Designing a minibinder for a CinA C-terminal domain protein

The target is a CinA C-terminal domain-containing protein from Zetaproteobacteria, and this sequence may be just one domain of it: MRQAETLLSKLRSKSWQLRCVESCTAGGLSAAFGAVSGASDVLDRSWVTYSNQAKIEEVSVDEDLLKAFGAVSAEVVIAMANGAVVGAEHNTVAISISGIAGPGGGSSDKPVGTVFMGFKFPQQAAFAEHYLFTGSRTEIQEKAINQAIKSVLSFAFD

The site centers on a target strand, with the loop leading into it and neighboring helices. The binder has 89 residues and starts as: DDEIDELVEEIFELLEQLEDLTEDDDKYSSKEFKKLFRKLLSAVGELEDASGNSDPSDPAPFALSHNPDGDKVDLYVSADALKALKKAQ

Co-folded model of the target and the binder:
């Protein structure tokens, strides 16, 4: 059973909407949802904010957070998720992802495979998760996508 | 103002409970952790609404750090977030 299909079904049962804000997954999360028949009932919109300027302009991430913490950080993915629900109905879930899929771009503090995910659920403060995934660039992206879906299922519905 | 004080008290109590749960390996339960964490997020959300301060960049950022080899998570709450909660009282 695909977890994307399960999540969309649970969101639909609550009349909740979904928005995605992606950086390193480059639209792969939104595509996983879009592959499910009937996704348009739940998946409202997505952004691929691949640059810092896109995060600022599209989802209102404070530039000072980017300067202080970098795009791959708990602070920035929380800001991305909160920015995604500005002006939205109270029944909107947001997922944000920012990370280092590699093979380059890592550091000792944030090695390749470092991925932060932000989650905003109705009537709750946003929070972040931090993972260190292993594998090739595409494996890290796939693991991040699958884990983001699993995390919403776990923290919103379990 | 009484509502704000009650919410801040609840938030600190929940943070203490979450810390205690994660420190005792024999008592850690991912289901109980998630239940308490969900209550924490709800209380912070209510505090933001009640205070009229809904700037998401100001509230305490909460992060769960996952060790690839472990079942448990570490809860991180920034020092700036703790200061903001204390000021709300």
């Amino acid at each position: 059973m695909r977890q994307a299909e399960t999540l969309l079904s649970k969101l639909r049962s609550k009349s909740w909407q979904l928005r995605c804000v992606e950086s390193c997954t480059a639209g792969g999360l939104s595509a996983a949802f879009g592959a499910v028949s009937g996704a348009s009932d739940v998946l409202d919109r997505s952004w691929v904010t691949y640059s810092n300027q896109a995060k600022i302009e599209e989802v209102s991430v404070d530039e000072d957070l980017l300067k202080a913490f970098g795009a791959v950080s708990a602070e920035v993915v929380i800001a991305m998720a909160n920015g995604a629900v500005v002006g939205a109905e109270h029944n909107t879930v947001a997922i944000s992802i920012s990370g280092i899929a590699g093979p380059g771009g890592g550091s000792s503090d944030k090695p390749v495979g470092t991925v932060f995910m932000g989650f905003k659920f109705p009537q709750q403060a946003a929070f972040a998760e931090h993972y260190l995934f292993t594998g090739s660039r595409t494996e890290i992206q796939e693991k991040a996508i699958n884990q983001a879906i699993k995390s919403v299922l776990s923290f919103a519905f379990d | 103002d009484d509502e704000i004080d009650e919410l801040v008290e609840e938030i600190f109590e929940l943070l203490e409970q979450l810390e205690d749960l994660t420190e005792d390996d024999d008592k850690y339960s991912s289901k109980e952790f998630k239940k308490l964490f969900r209550k924490l997020l709800s209380a912070v959300g209510e505090l933001e609404d009640a205070s009229g301060n809904s700037d998401p960049s100001d509230p305490a950022p909460f992060a769960l750090s996952h060790n690839p080899d472990g079942d448990k998570v570490d809860l991180y709450v920034s020092a700036d977030a703790l200061k903001a909660l204390k000021k709300a009282q």

All structures and binding outcomes here are predicted by computation, and none is measured.

At the start, the binder's first strand (F62 to H66) pairs with the target strand through backbone hydrogen bonds to A128 and H130. The binder's second helix lays K34, F37, R38, L41 and V44 across target Q124, A125, F127, S154 and F155. Each design makes substitutions in the current lead, initially this starting binder, and is compared with it.

1. R38→A is predicted to be tolerated, ranking about level with the start, which remains the lead. The arginine on the second helix hydrogen-bonds to the backbone of target F155, whereas alanine only grazes target Q124. Elsewhere, binder P59 picks up contact with target E75. The arginine's hydrogen bond appears dispensable in this setting.

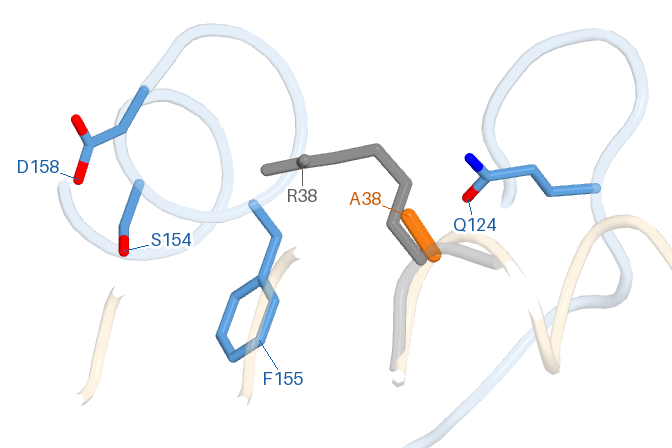
R38→A near target Q124, S154, F155 and D158, with the old side chain in gray, the new one in orange and target residues in blue. Here and below, any dashes link polar atoms that lie close in one sampled model; a bond that most other predictions lack is treated as absent in the text.

2. F62→I with L64→E ranks worse. Both lie on the binder's first strand. Position 62 exchanges its backbone bond to target A128 for contact with target F69 and E75. L64 rests against target F127, E129 and F155, but glutamate finds no stable partner. The binder repositions, with its D74 now bonding to the backbone of target H130. A charge beside two phenylalanines is a plausible cause, though the substitutions are not separated.

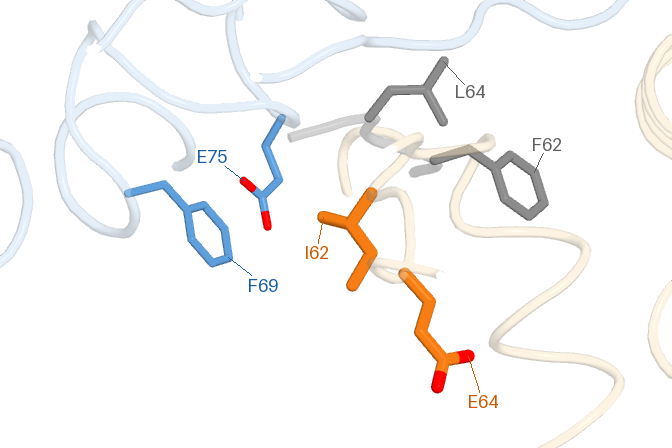
L64→E and F62→I with target F69 and E75, the old binder overlaid on the new pose.

3. L64→N on its own is predicted to weaken binding. Asparagine keeps neither the leucine's side-chain contacts nor its backbone bonds to target A128 and H130. The binder again moves, and its F62, A63 and S65 lose their hold too. Since asparagine is neutral and close to leucine in size, the inference is that a nonpolar side chain here keeps the paired strands aligned.

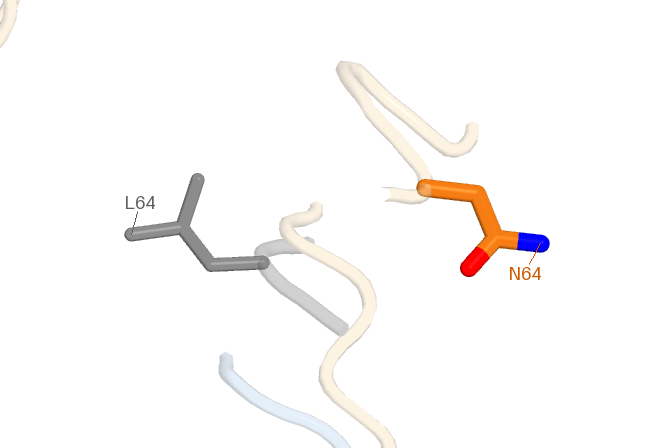
L64→N, with the old binder overlaid on the new pose and no target residue near enough to draw.

4. With K34→M and P68→Y, the modelled interaction gets weaker. Methionine on the second helix retains contact with target F155 but gives up the lysine's hydrogen bond to target S154. In the loop after the first strand, proline only brushes target L132, while tyrosine reaches target Q147, K150, S151 and S154. The binder settles differently, however, and its F62 and A63 leave target A128. The new contacts apparently fail to repay those losses, and neither substitution can be blamed alone.

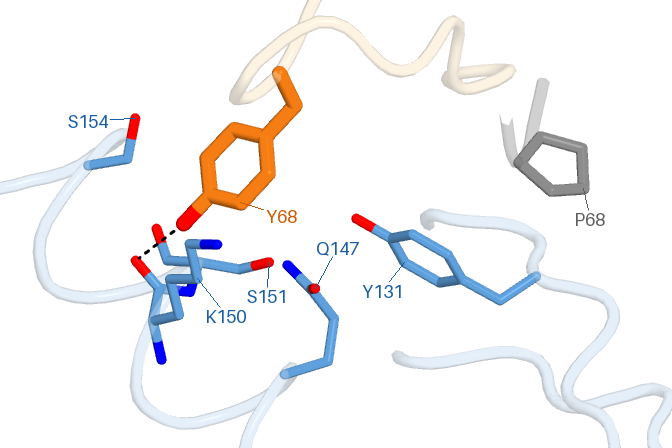
P68→Y with target Y131, Q147, K150, S151 and S154, the old binder overlaid on the new pose.

5. L41→E plus P56→L is predicted to be severely damaging, and no reliable binding arrangement emerges. In the lead, L41 on the second helix nestles against target Q124, A125 and F127, with a backbone bond to A125. The loop residue P56 touches target N82. Burying a carboxylate in the leucine's place would probably be costly, but losing the proline's rigidity may also contribute.

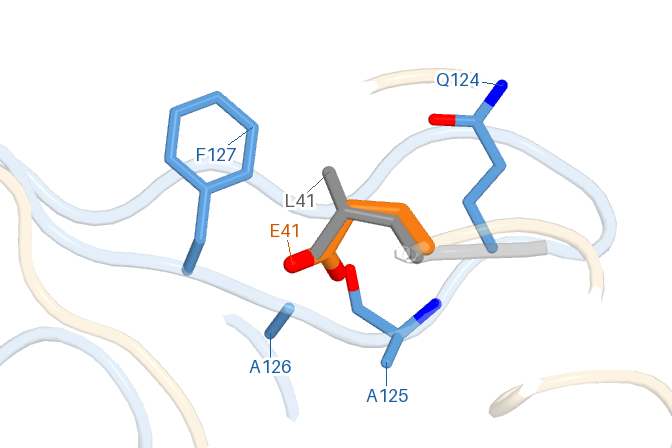
L41→E with target Q124, A125, A126 and F127.

6. H66→W ranks worse than the lead. At the end of the first strand, histidine both lies against and hydrogen-bonds to target E129 and Y131. Tryptophan keeps only the backbone bond to target H130, and binder F62 and A63 lose contact with target A128. The larger ring seems unable to reproduce the histidine's polar fit, loosening the strand farther along.

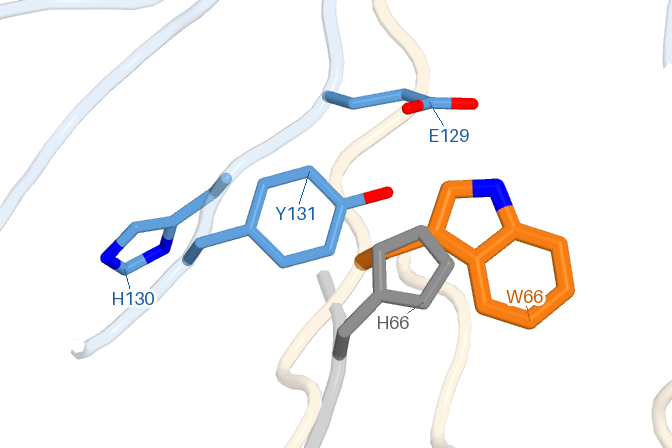
H66→W with target E129, H130 and Y131.

7. F37→V weakens the modelled interaction. From the second helix, phenylalanine spans target F127 and F155, while valine reaches only F155. Binder F62 also loses its backbone bond to target A128. Being hydrophobic is apparently not enough here: the side chain needs the reach to cover both rings. Valine is also a poorer helix former.

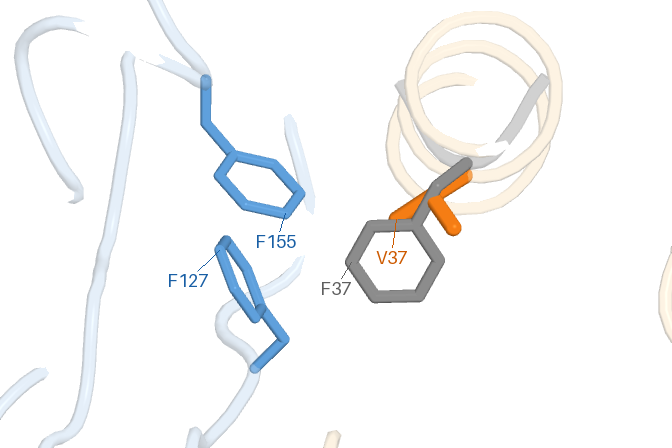
F37→V with target F127 and F155.

8. G45→A is predicted to strengthen binding, and this design becomes the current lead. Glycine on the second helix makes only faint contact with target A125, whereas alanine sits against target Q124. The added methyl group probably fills a small gap beside the target loop, and alanine may also steady the helix.

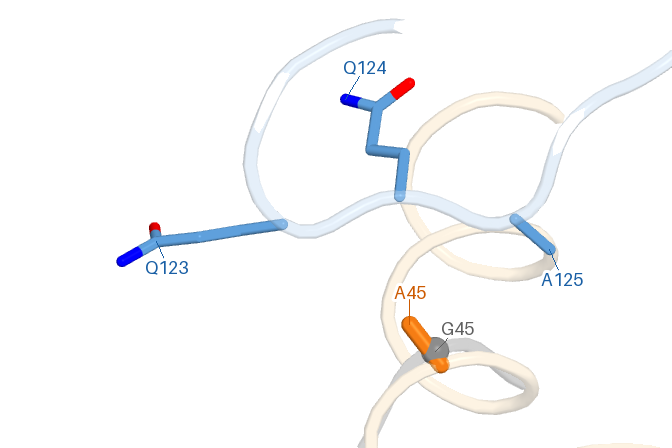
G45→A with target Q123, Q124 and A125.

9. R38→Y together with A60→V ranks worse. In the current lead, R38 hydrogen-bonds to the backbone of target F155 and D158, and tyrosine replaces those bonds with contact to target Q124. Just before the first strand, A60 fits against target I78, but the larger valine merely skims target I78 and A126. Either change could account for the drop.

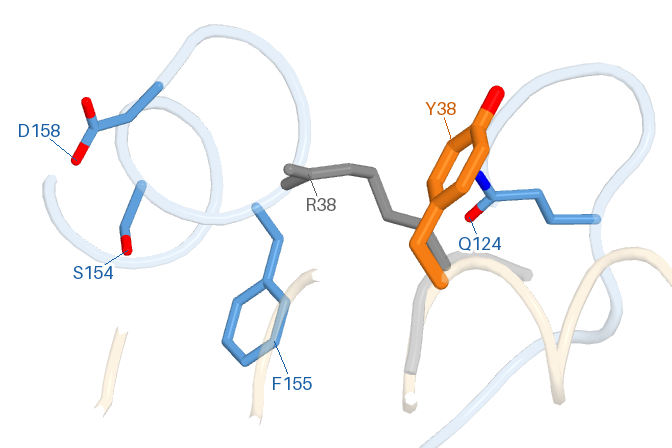
R38→Y with target Q124, S154, F155 and D158.

10. R38→Y alone is also predicted to be damaging, so this substitution needs no help from valine at 60 to lower the ranking. Tyrosine leans on target Q124 and F155 without making the arginine's hydrogen bonds. Lost bonds are an incomplete explanation, because alanine is tolerated in design 1, albeit in an earlier lead. A bulky, rigid ring may simply fit poorly here.

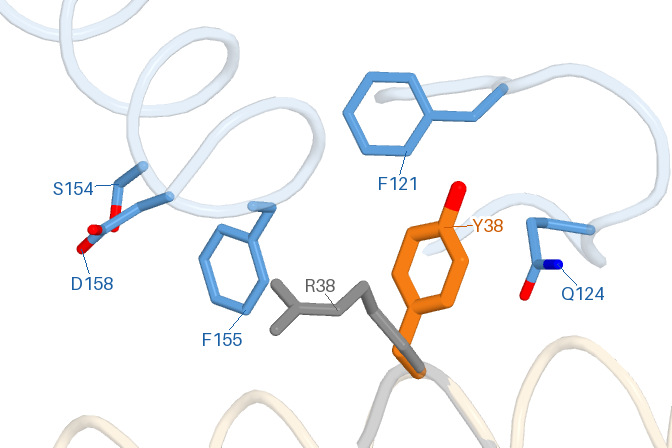
R38→Y with target F121, Q124, S154, F155 and D158.

11. For A45→G with S51→T, predicted binding weakens. Going back to glycine reduces a firm contact with target Q124 to glancing ones along target Q123 to A125. Position 51, on the same helix, has no lasting target contact with either residue. Binder L64 and S65 gain contacts with target E129 and H130, to no net benefit. The result agrees with design 8 in favoring alanine, although an effect of threonine cannot be excluded.

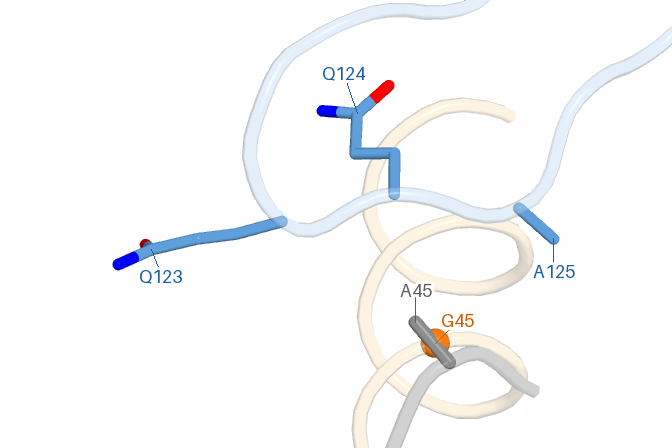
A45→G with target Q123, Q124 and A125.

12. P61→V is predicted to be advantageous and joins A45 in the new lead. Proline, at the beginning of the first strand, has no consistent partner on the target. Valine lies against E75 and I78 on a target helix. Its branched nonpolar side chain likely suits the isoleucine and the carbon stem of the glutamate, and valine is also more comfortable than proline in a strand.

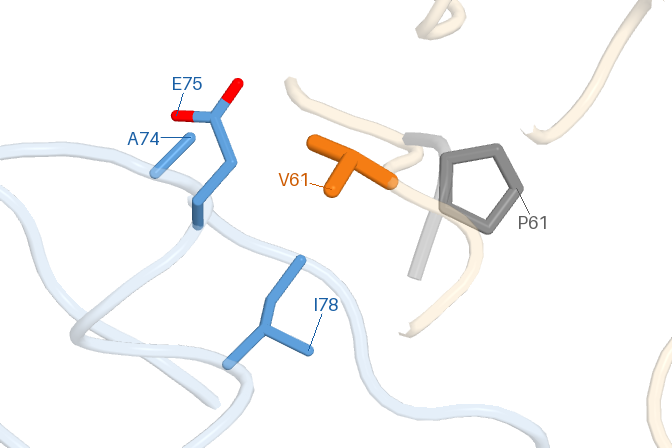
P61→V with target A74, E75 and I78.

13. L64→H ranks far worse. The leucine's contact with target F155 and its backbone bonds to target A128 and H130 disappear, and histidine forms nothing lasting in their place. The binder slips into an arrangement like that of design 2, with its D74 on target H130, and its V61 comes away from target E75 and I78. Acid, amide and imidazole all accompany a displaced strand, which suggests that this position rejects polar groups.

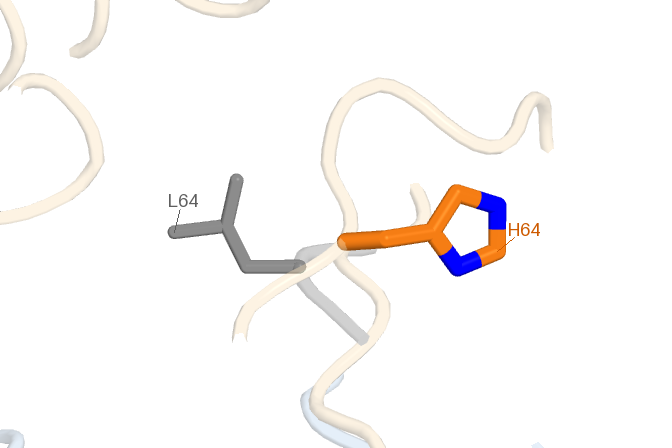
L64→H, with the old binder overlaid on the new pose and no target residue within drawing range.

14. With S42→I and S65→M, the modelled interaction gets stronger, and both are carried forward. On the second helix, isoleucine turns a marginal contact with target Q123 and Q124 into close contact with Q124. On the first strand, methionine trades the serine's hydrogen bond to target H130 for packing against target F116 and H130. Binder L64 also regains target E129. Added nonpolar coverage is the likely reason, but the credit belongs to the pair.

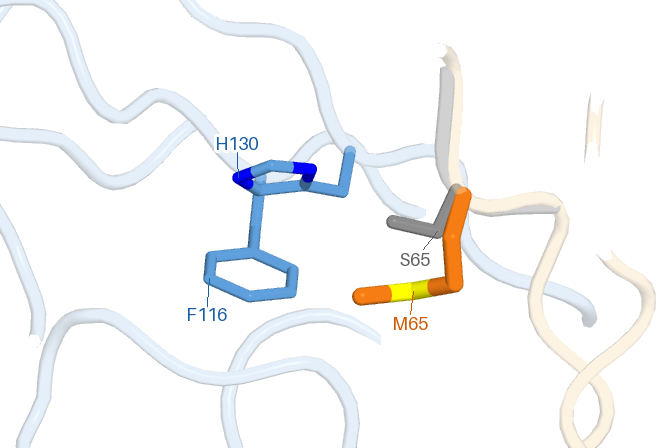
S65→M with target F116 and H130.

15. R38→A combined with L41→F is predicted to weaken binding sharply, leaving no trustworthy model of the complex. In the lead, R38 bonds to the backbone of target F155, and L41 fits against target Q124, A125 and F127. Design 1 tolerates the alanine, so suspicion falls on phenylalanine, which may be too bulky for a spot where the two backbones come within hydrogen-bonding distance. It is not tested alone, however.

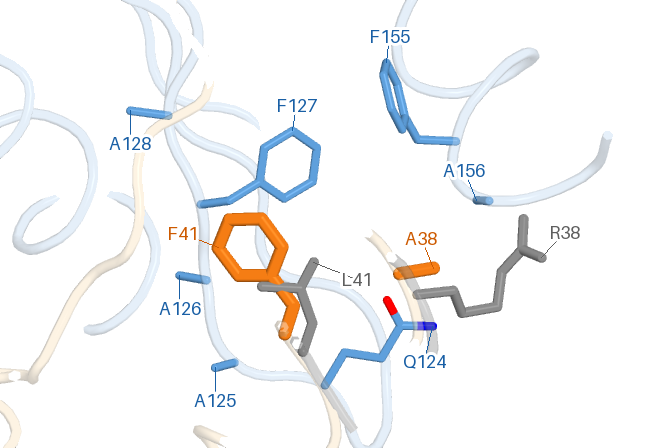
L41→F and R38→A, overlaid on the earlier design's pose, with target Q124 to A128, F155 and A156.

16. Y76→F leaves the ranking essentially unchanged, and the lead stays as it is. Tyrosine on the binder's second strand only just reaches target E75, and phenylalanine makes no persistent target contact. The hydroxyl seems to add little at this edge of the interface.

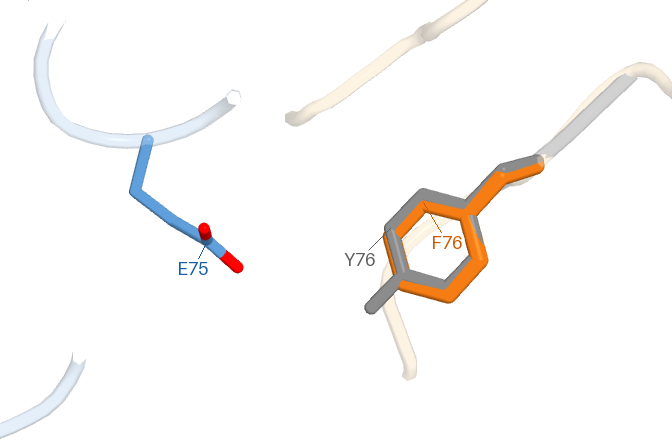
Y76→F with target E75.

17. S57→N is predicted to be tolerated, with no clear gain, and is not kept. Serine in the binder loop rests against target D62, and asparagine touches it more lightly. This peripheral contact appears to matter little, at least between these two small polar residues.

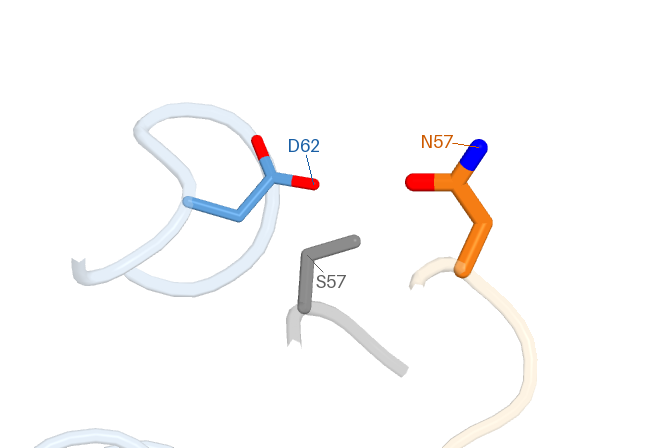
S57→N with target D62, the old binder overlaid on the new pose.

The best overall is design 14, which carries S42→I, G45→A, P61→V and S65→M. It ranks far better than the start, and its interface is predicted with confidence: DDEIDELVEEIFELLEQLEDLTEDDDKYSSKEFKKLFRKLLIAVAELEDASGNSDPSDPAVFALMHNPDGDKVDLYVSADALKALKKAQ

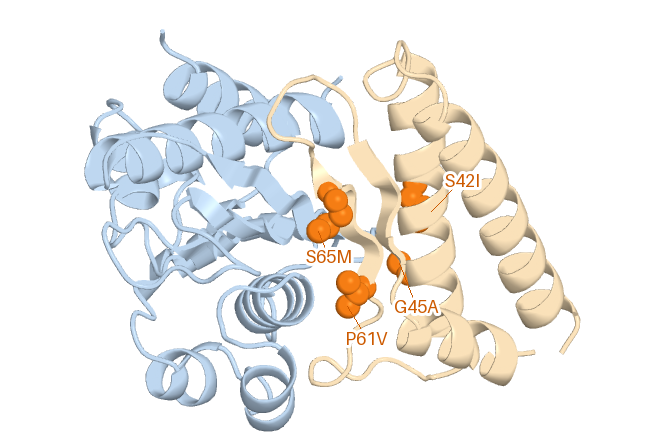
The final complex, with the target in pale blue, the binder in pale orange and side chains that differ from the start as orange spheres.

The predictions favor a binder that pairs its strand with target A128 and H130 and covers target F127 and F155 with well-fitted hydrophobic side chains. That means leucine at binder position 64, a large residue such as phenylalanine at 37 and, on the evidence of paired substitutions only, leucine at 41. Histidine at 66 supplies hydrogen bonds to target E129 and Y131. K34 reaches target S154 and, in the best design, forms a salt bridge with target D158.

Around this core, the predictions favor nonpolar side chains where contact is sparse: alanine at 45 against target Q124, valine at 61 against target E75 and I78, and isoleucine at 42 together with methionine at 65, the latter against target F116 and H130. They argue against polar residues at 64, valine at 37, glycine at 45, tyrosine at 38, tryptophan at 66 and probably charge or extra bulk at 41. New contacts that come at the expense of the original strand pairing do not bring stronger predicted binding in any of these designs.